# Weighing replacements in a minibinder against a SpoVT-AbrB domain protein

The target is a SpoVT-AbrB domain-containing protein from Thermoproteaceae.

Target sequence: MRRRGAVGFLVTELPYRVKVYSNFQVLIPASLVRALDIVNLRYVNITFRFNGVTETIEGARLLRTRHTDSRQFTIPKELREKYGIRPGDYIEIISIKPL

Starting minibinder: HLPTKDEVGDLAEVFVLEHYNDLLKLYRQTKNDKEFKAAFRKMMKEPKYSKEFKKTFSEASEEESKKIIDIMIDMFLLKMQ

Modelled complex:
């Protein structure tokens, strides 16, 4: 596989382990967005796990790009400060549900 | 042959995210989108970025590589809106 450095490529199932990037954004790959049938949703509830703690982001905004069906969301400041989530850390996405 | 359009897009997005702080610094050092685009293309010729790009997109032609770089620019500028 020549996908070195590509997190989430060809992922179709949850849970999904994903890197937190420098602006606290997290990528949901296009394959997962389509598998979950969430391509048309603008807001979702996201449940994730970090260091054994499970949290839900209620009403997370799914950020779009015009070149792929992937989506991004931002870890809220309250949660990243509460749990010490930093760029380079990994979280595990457990569920992504419509509002 | 190349990955699908979605696979190329996801890889380009990861590339932008991995280098977000460098791109933000470059954006702040340039006066407008035109200057940023030129600076981005110049940055991509530097050995660090060129090597990583070729590793990620090893099967892309020169023409395809230019298109992928344009996609990366669009993806980054969208974040600045």
């Amino acid at each position: 596989m020549r996908r070195r450095g590509a997190v989430g490529f060809l992922v179709t199932e949850l849970p999904y382990r994903v890197k937190v990037y420098s602006n606290f954004q997290v990528l949901i790959p296009a394959s997962l967005v389509r598998a979950l049938d969430i391509v048309n949703l603008r807001y979702v509830n996201i449940t994730f796990r970090f260091n054994g703690v499970t949290e839900t982001i209620e009403g997370a905004r799914l950020l779009r790009t015009r070149h792929t069906d992937s989506r991004q969301f931002t870890i809220p400041k309250e949660l990243r400060e509460k749990y010490g989530i930093r760029p380079g850390d990994y979280i595990e996405i457990i569920s992504i549900k419509p509002l | 042959h190349l990955p699908t359009k979605d696979e190329v897009g996801d890889l380009a997005e990861v590339f932008v995210l991995e280098h977000y702080n460098d791109l933000l610094k470059l954006y702040r050092q340039t006066k407008n989108d035109k200057e940023f685009k030129a600076a981005f293309r110049k940055m991509m010729k530097e050995p660090k970025y060129s090597k990583e790009f070729k590793k990620t997109f090893s099967e892309a032609s020169e023409e395809e590589s230019k298109k992928i770089i344009d996609i990366m620019i669009d993806m980054f500028l969208l974040k600045m809106q």

All structures and binding effects here are computed predictions, which only experiments could confirm.

## N21S

Q: The starting design is our incumbent, the best so far. Its N21, on helix 1, only grazes target S22. Does N21S leave predicted binding better or worse?

A: Neither; it looks about equal, so the incumbent stays. Serine grazes target S22 too. Elsewhere, the salt bridge from binder D74 to target R66 disappears at no evident cost.

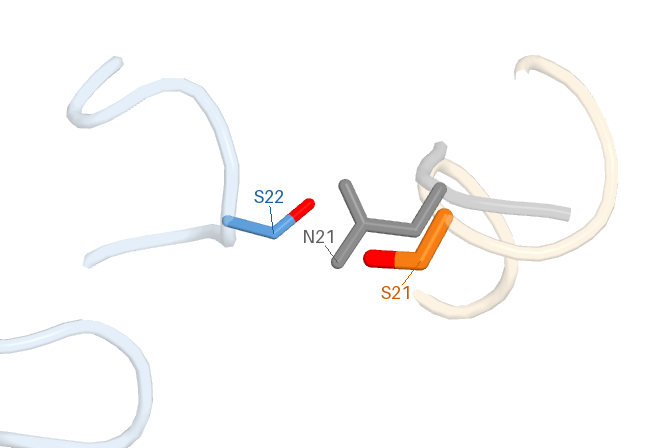
N21S beside target S22, with the old side chain gray, the new one orange and the target's residues blue. Throughout, dashed lines are the polar contacts of just the one model drawn; a bond that most other predictions lack is treated as absent in the text.

## Y20G

Q: Binder Y20, on helix 1, rests against target N23. Is the Y20G candidate expected to bind less well than the incumbent?

A: Yes, weaker binding is predicted, and Y20 stays. The candidate cannot be placed reliably on the target. Glycine removes the ring and tends to destabilize helices, and either effect could be responsible.

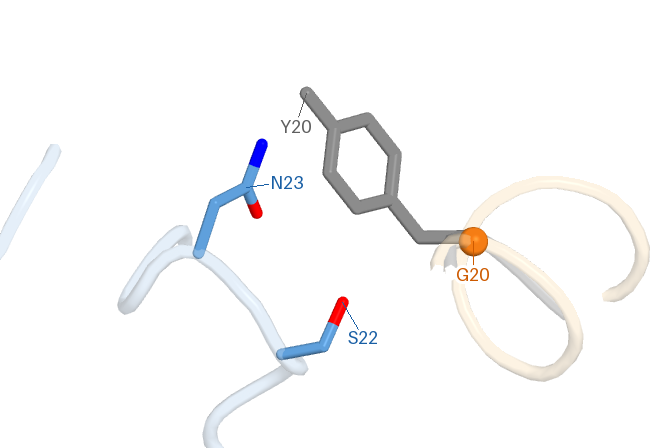
Y20G with target S22 and N23.

## E7F

Q: Binder E7, on helix 1, forms a salt bridge with target R3 and lies against target F9. What happens to modelled binding if we go with E7F?

A: It is predicted to be roughly unchanged, so E7 remains. The ring meets target A6 and F9, perhaps making up for the lost charge pair. The bridge between binder D74 and target R66 also drops out.

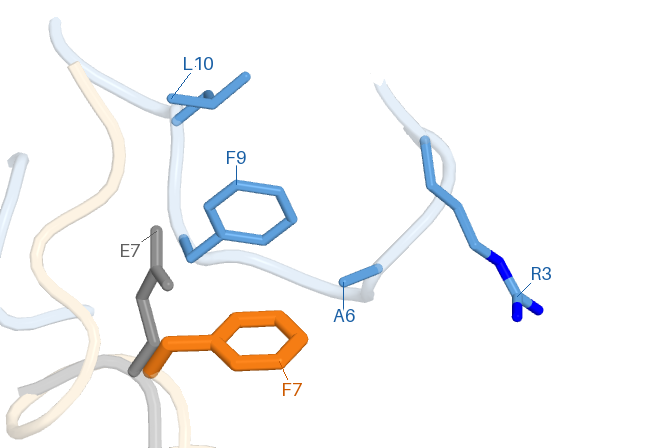
E7F with target R3, A6, F9 and L10.

## L78F

Q: Binder L78, on helix 4, just reaches target T65. Should we expect L78F to leave binding intact, or change it?

A: Expect a change for the better; this candidate becomes the incumbent. F78 settles against T65 and R66 in a target loop, and binder V14 gains contact with target Y21. A broad, flat ring probably covers more of this loop than leucine can.

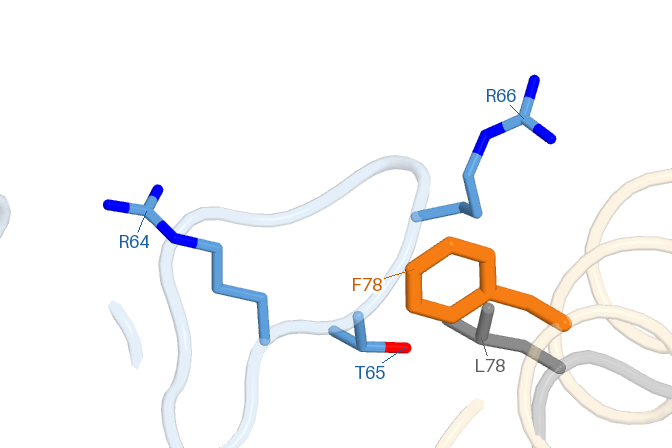
L78F with target R64, T65 and R66.

## E59F

Q: Binder E59 sits in a loop and has no lasting contact with the target. If E59F were the only difference from the incumbent, would computed binding remain the same?

A: No, it is predicted to increase, and E59F is carried forward. F59 has no lasting target contact either. A backbone hydrogen bond appears between binder D6 and target T68, so the effect may be indirect, but the contacts do not really explain it.

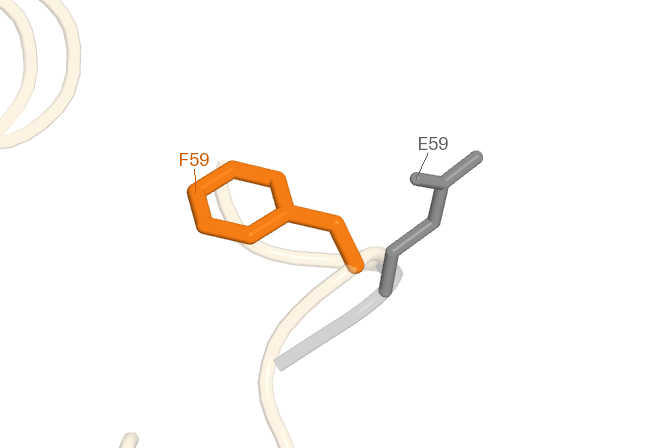
E59F, with no target residue near enough to be drawn.

## F78M

Q: The incumbent's F78 lies against target T65 and R66. With F78M, is the binder predicted to hold the target better or worse?

A: Far worse, by prediction, so F78 is kept. Methionine retains only the contact with target R66. Binder V14 and D74 lose their packing against target Y21 and H67 respectively, although binder N21 gains a hydrogen bond to target S22. Since leucine and methionine both trail phenylalanine, the site seems to prefer a rigid aromatic face over a merely hydrophobic chain.

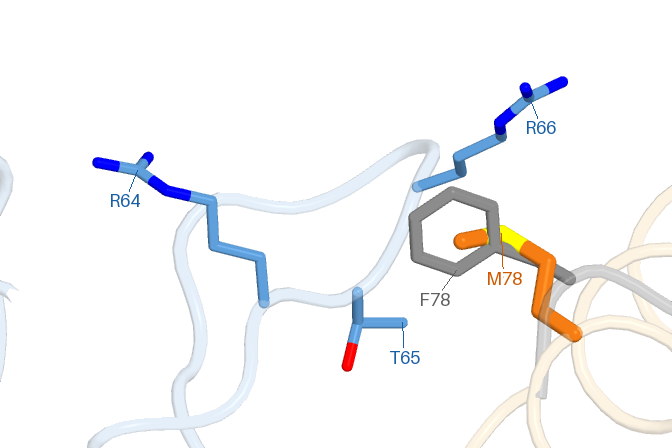
F78M with target R64, T65 and R66.

## D6G

Q: Binder D6, on helix 1, touches target A30, forms a salt bridge with target R34 and has a backbone hydrogen bond to target T68. It also sits near the like charge of target D69. Is weaker binding to be expected from D6G?

A: Yes, weaker binding is predicted, and D6 stays. Glycine only brushes target T68. Binder D10 loses hydrogen bonds to target A30 and S70, and binder V14 parts from target Y21. The aspartate's attractions apparently outweigh any repulsion, and may help seat the helix.

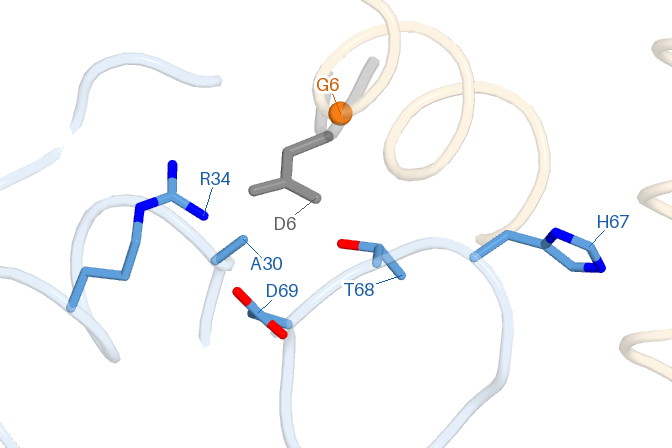
D6G with target A30, R34, T68 and D69.

## E18Q

Q: Binder E18, on helix 1, makes a salt bridge with target K19 and leans on target Y21. What happens to computed binding with E18Q?

A: Little changes in the prediction, and the incumbent stands. Glutamine hydrogen-bonds to target K19, while binder L17 picks up target Q25. A neutral polar partner seems to serve this lysine about as well as a charged one.

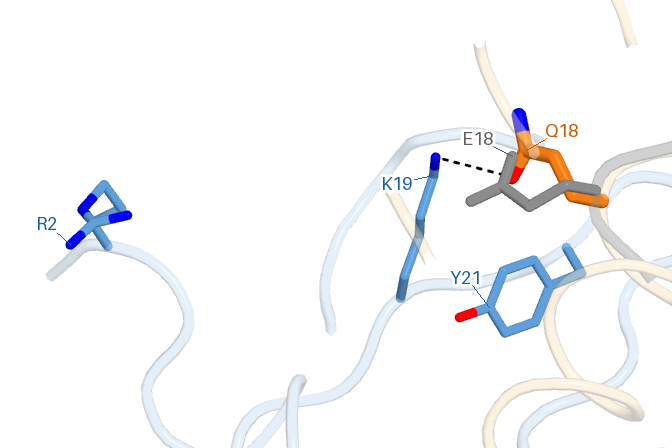
E18Q with target R2, K19 and Y21.

## E13A

Q: Binder E13, on helix 1, presses against target L27 and T65 and hydrogen-bonds to target T65 and Q72. Should we expect E13A to preserve binding, or change it?

A: Modelled binding changes for the better, and E13A joins the incumbent. Alanine scarcely reaches target L27 and T65, but binder L17 now meets target Q72 and binder M75 meets target R66. Binder D6 gives up its backbone bond to target T68, and binder F78 its contact with target T65. Glutamate's hydrogen bonds may not repay the cost of partly burying its charge, or the smaller residue may let neighbours fit more closely.

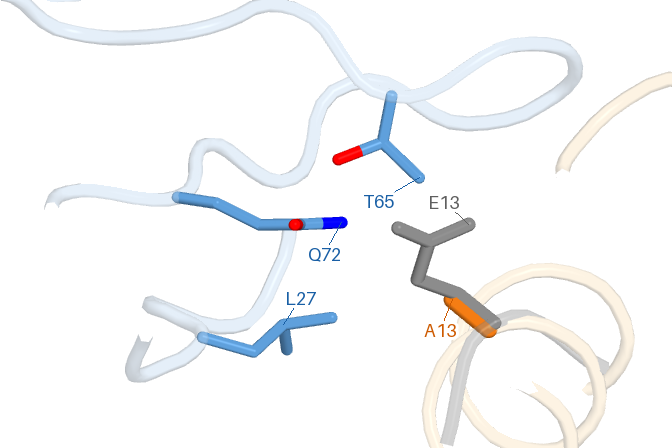
E13A with target L27, T65 and Q72.

## D10L

Q: Binder D10, on helix 1, hydrogen-bonds to target T68 and S70 and to the backbone of target A30. With D10L as the only difference, would modelled binding remain the same?

A: No, it is predicted to fall sharply, so D10 is retained. No dependable bound arrangement emerges. Leucine is close to aspartate in shape, but its side chain cannot accept hydrogen bonds, which probably leaves these target groups unsatisfied.

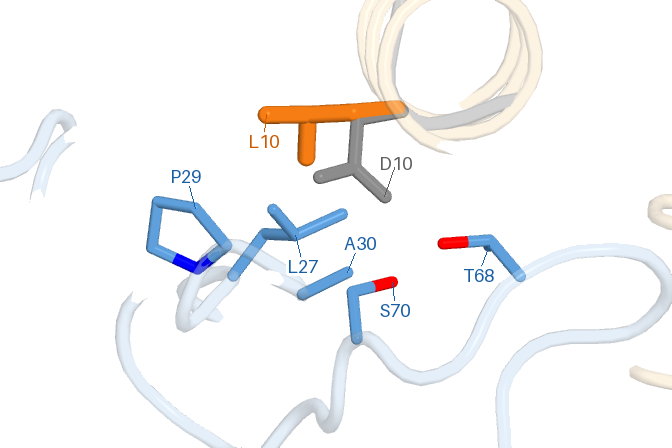
D10L laid onto the earlier design's pose, with target L27, P29, A30, T68 and S70.

## D10V

Q: Take the same binder D10, bonded to target A30, T68 and S70. Does D10V leave predicted binding better or worse than the incumbent's?

A: Predicted binding is much worse, and aspartate stays. Valine only skims those residues and target L27. Binder D6 also loses its contact with target A30 and its hydrogen bond to the backbone of target D69. Hydrophobic side chains of two sizes both fare badly, which suggests that the site depends on aspartate's polar bonds.

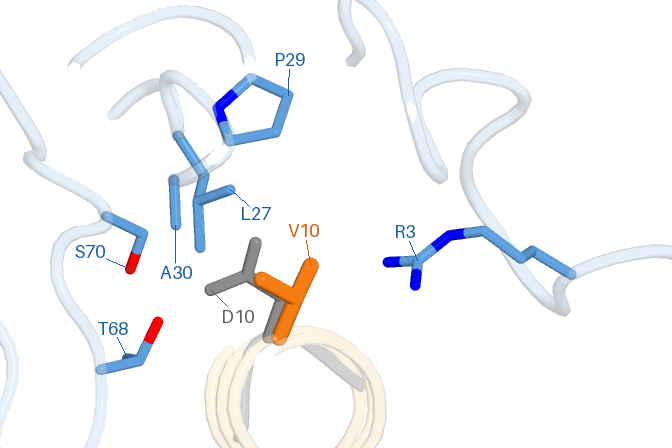
D10V with target L27, A30, T68 and S70.

## E7Q

Q: In the present incumbent, binder E7 only brushes target F9 and L10. Would the E7Q candidate be expected to bind less well?

A: No, comparable binding is predicted, and the replacement is set aside. Glutamine makes the same faint contacts. Together with E7F, this suggests that the charge here matters little.

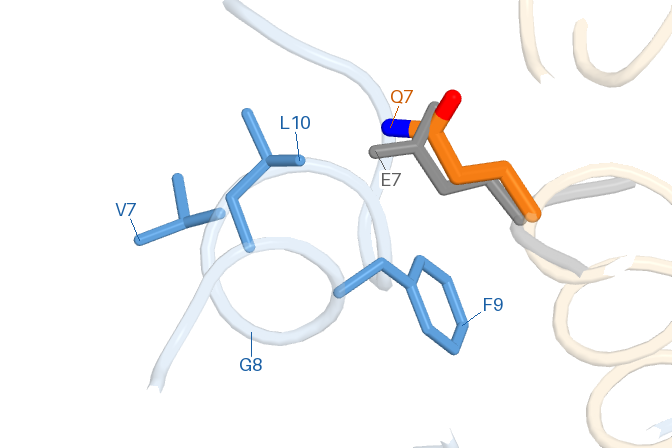
E7Q with target V7, G8, F9 and L10.

## P3A

Q: Binder P3, in the loop before helix 1, has no persistent target contact. What happens to predicted binding if we choose P3A?

A: Computed binding hardly moves, so P3 remains. Alanine likewise finds no partner. Binder L11, V14 and F59 gain contacts with target A6, F9 and R3 respectively, but these seem to add little.

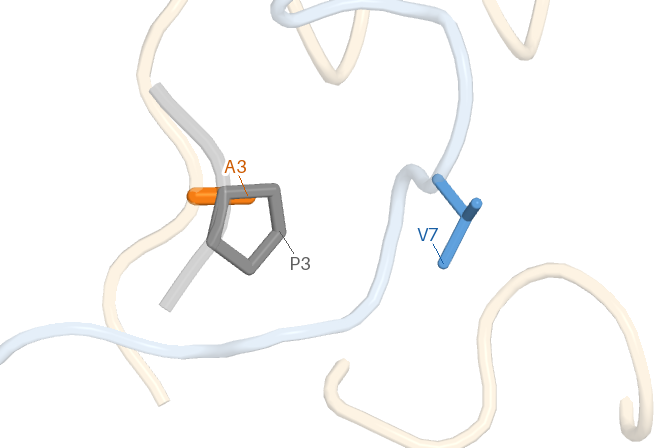
P3A with target V7.

## I71V

Q: Binder I71, on helix 4, sits against target H67. Should we expect I71V to leave binding intact, or alter it?

A: Expect it to stay intact; the incumbent is unchanged. Valine still reaches target H67, so isoleucine's extra carbon appears dispensable. Binder N21 gains a hydrogen bond to target S22, while binder V14 loses touch with target Y21.

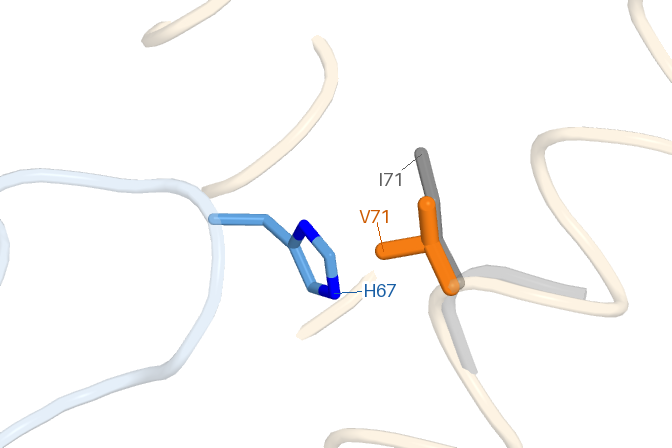
I71V with target H67.

## N21F

Q: Binder N21 makes only glancing contact with target S22. If N21F were the sole difference, would computed binding remain the same?

A: Yes, it is predicted to be about the same, and N21 stays. The ring rests more fully on target S22. With asparagine, serine and phenylalanine all comparable, this is probably a tolerant edge of the interface.

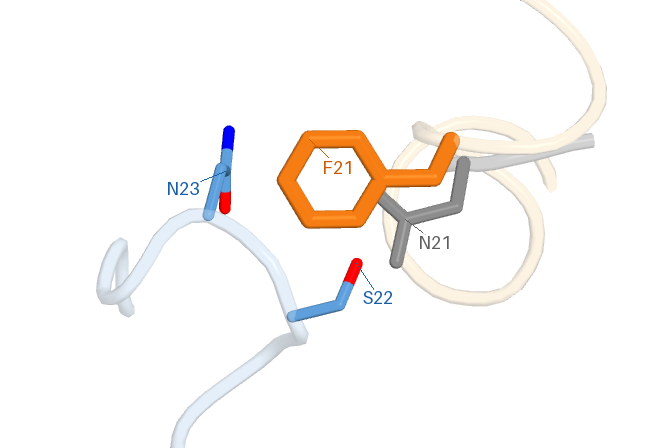
N21F with target S22 and N23.

## V14Y

Q: Binder V14, on helix 1, lies against target Y21. Is the V14Y candidate predicted to hold the target more or less tightly than the incumbent?

A: Neither; modelled binding looks about equal, so V14 is kept. Tyrosine spans target Y21 and L27, and binder N21 hydrogen-bonds to target S22. There seems to be room for a ring on these target strands, but no clear reward for supplying one.

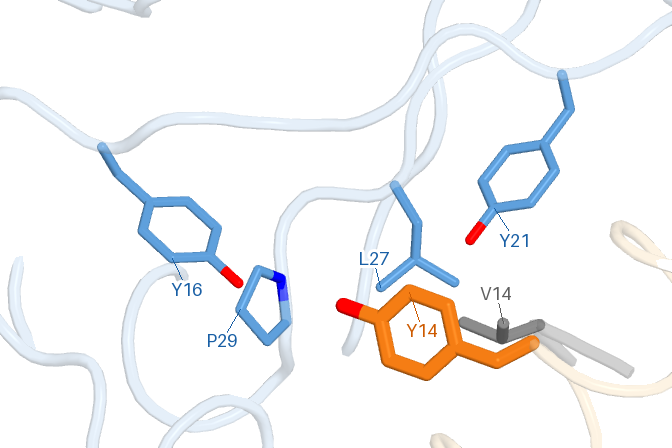
V14Y with target Y16, Y21, L27 and P29.

## L11M

Q: Binder L11, on helix 1, lightly touches target V7. Is the L11M candidate predicted to bind less well than the incumbent?

A: No, similar binding is expected, and L11 remains. Methionine lies against target F9, as does binder V14. This target loop may offer several roughly equivalent hydrophobic contacts.

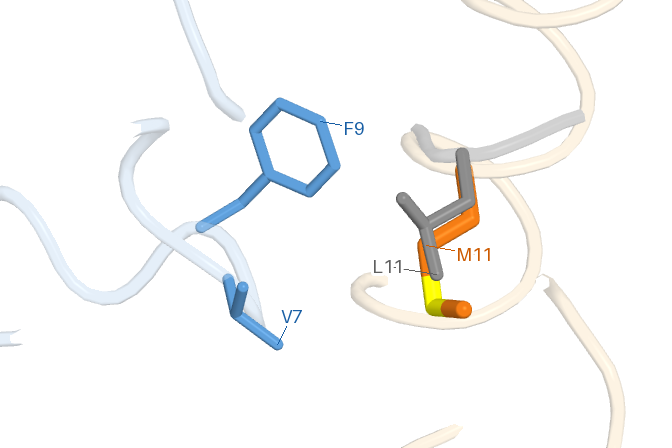
L11M with target V7 and F9.

## L11I

Q: Starting again from binder L11 and its light touch on target V7, what happens to modelled binding with L11I?

A: It is roughly unchanged in the prediction, and the incumbent holds. Isoleucine fits more snugly against target V7, and binder N21 gains a hydrogen bond to target S22. As with methionine, the exact hydrophobic shape appears unimportant.

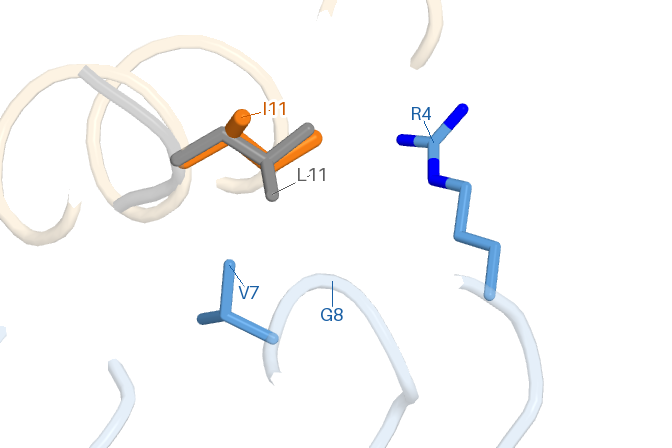
L11I with target R4, V7 and G8.

## H1L

Q: Binder H1, in the loop that begins the chain, keeps no regular contact with the target. Should we expect H1L to leave binding intact, or change it?

A: It is expected to stay intact, and H1 is kept. Leucine does not engage the target either, which probably accounts for the tie. Binder V14 loses contact with target Y21 without apparent penalty.

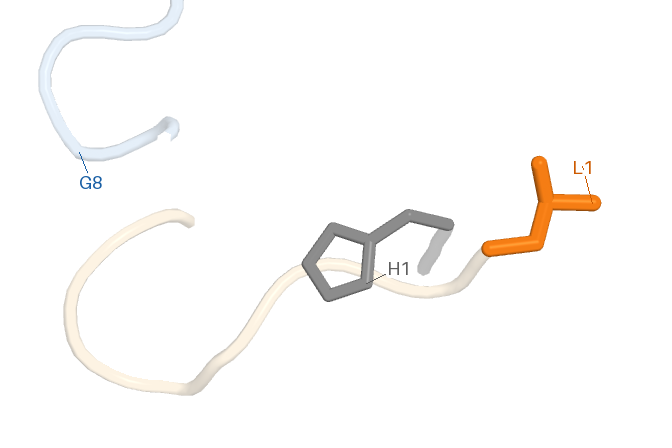
H1L with target G8.

## E13A/E59F/L78F

The best design overall carries E13A/E59F/L78F and is predicted to bind far better than the start, with a confidently modelled interface.

Final sequence: HLPTKDEVGDLAAVFVLEHYNDLLKLYRQTKNDKEFKAAFRKMMKEPKYSKEFKKTFSFASEEESKKIIDIMIDMFLFKMQ

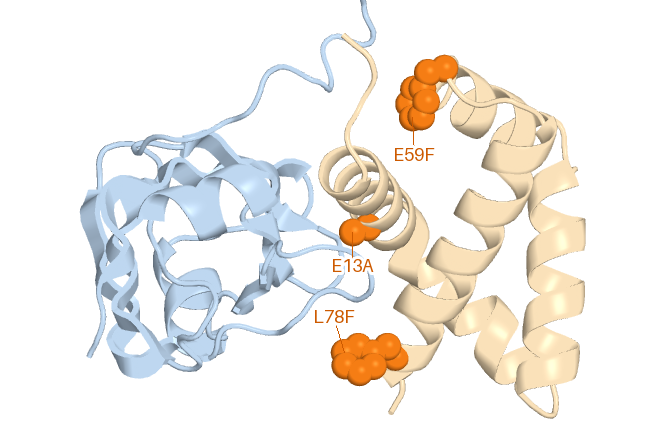
The whole final complex, with the target pale blue, the binder pale orange and the side chains of E13A/E59F/L78F as orange spheres.

## What this target wants from a binder

The predictions favor a polar anchor on binder helix 1. Aspartate at binder position 10 hydrogen-bonds to target T68, S70 and the A30 backbone, and aspartate at position 6 pairs with target R34. Farther along that helix, they prefer a small alanine to glutamate at position 13 and keep tyrosine at position 20, against target N23. Binder V14 and L17 supply hydrophobic cover around target Y21 and L27, while glutamate or glutamine at position 18 can partner target K19.

On binder helix 4, the predictions favor an aromatic ring at position 78, against target R66. Binder I71, D74 and M75 engage the same target loop around R66 and H67, and binder K79 hydrogen-bonds to target Q25 and Q72. No candidate varies binder L17, D74, M75 or K79, so their importance is inferred from contacts alone. Phenylalanine is also preferred at binder position 59, for reasons that remain unclear.

The predictions argue against hydrophobic replacements of binder D10, glycine at positions 6 and 20, and methionine at position 78. Binder positions 1, 3, 7, 11, 14, 18, 21 and 71 tolerate the replacements tried but gain nothing clear from them, even where new contacts form.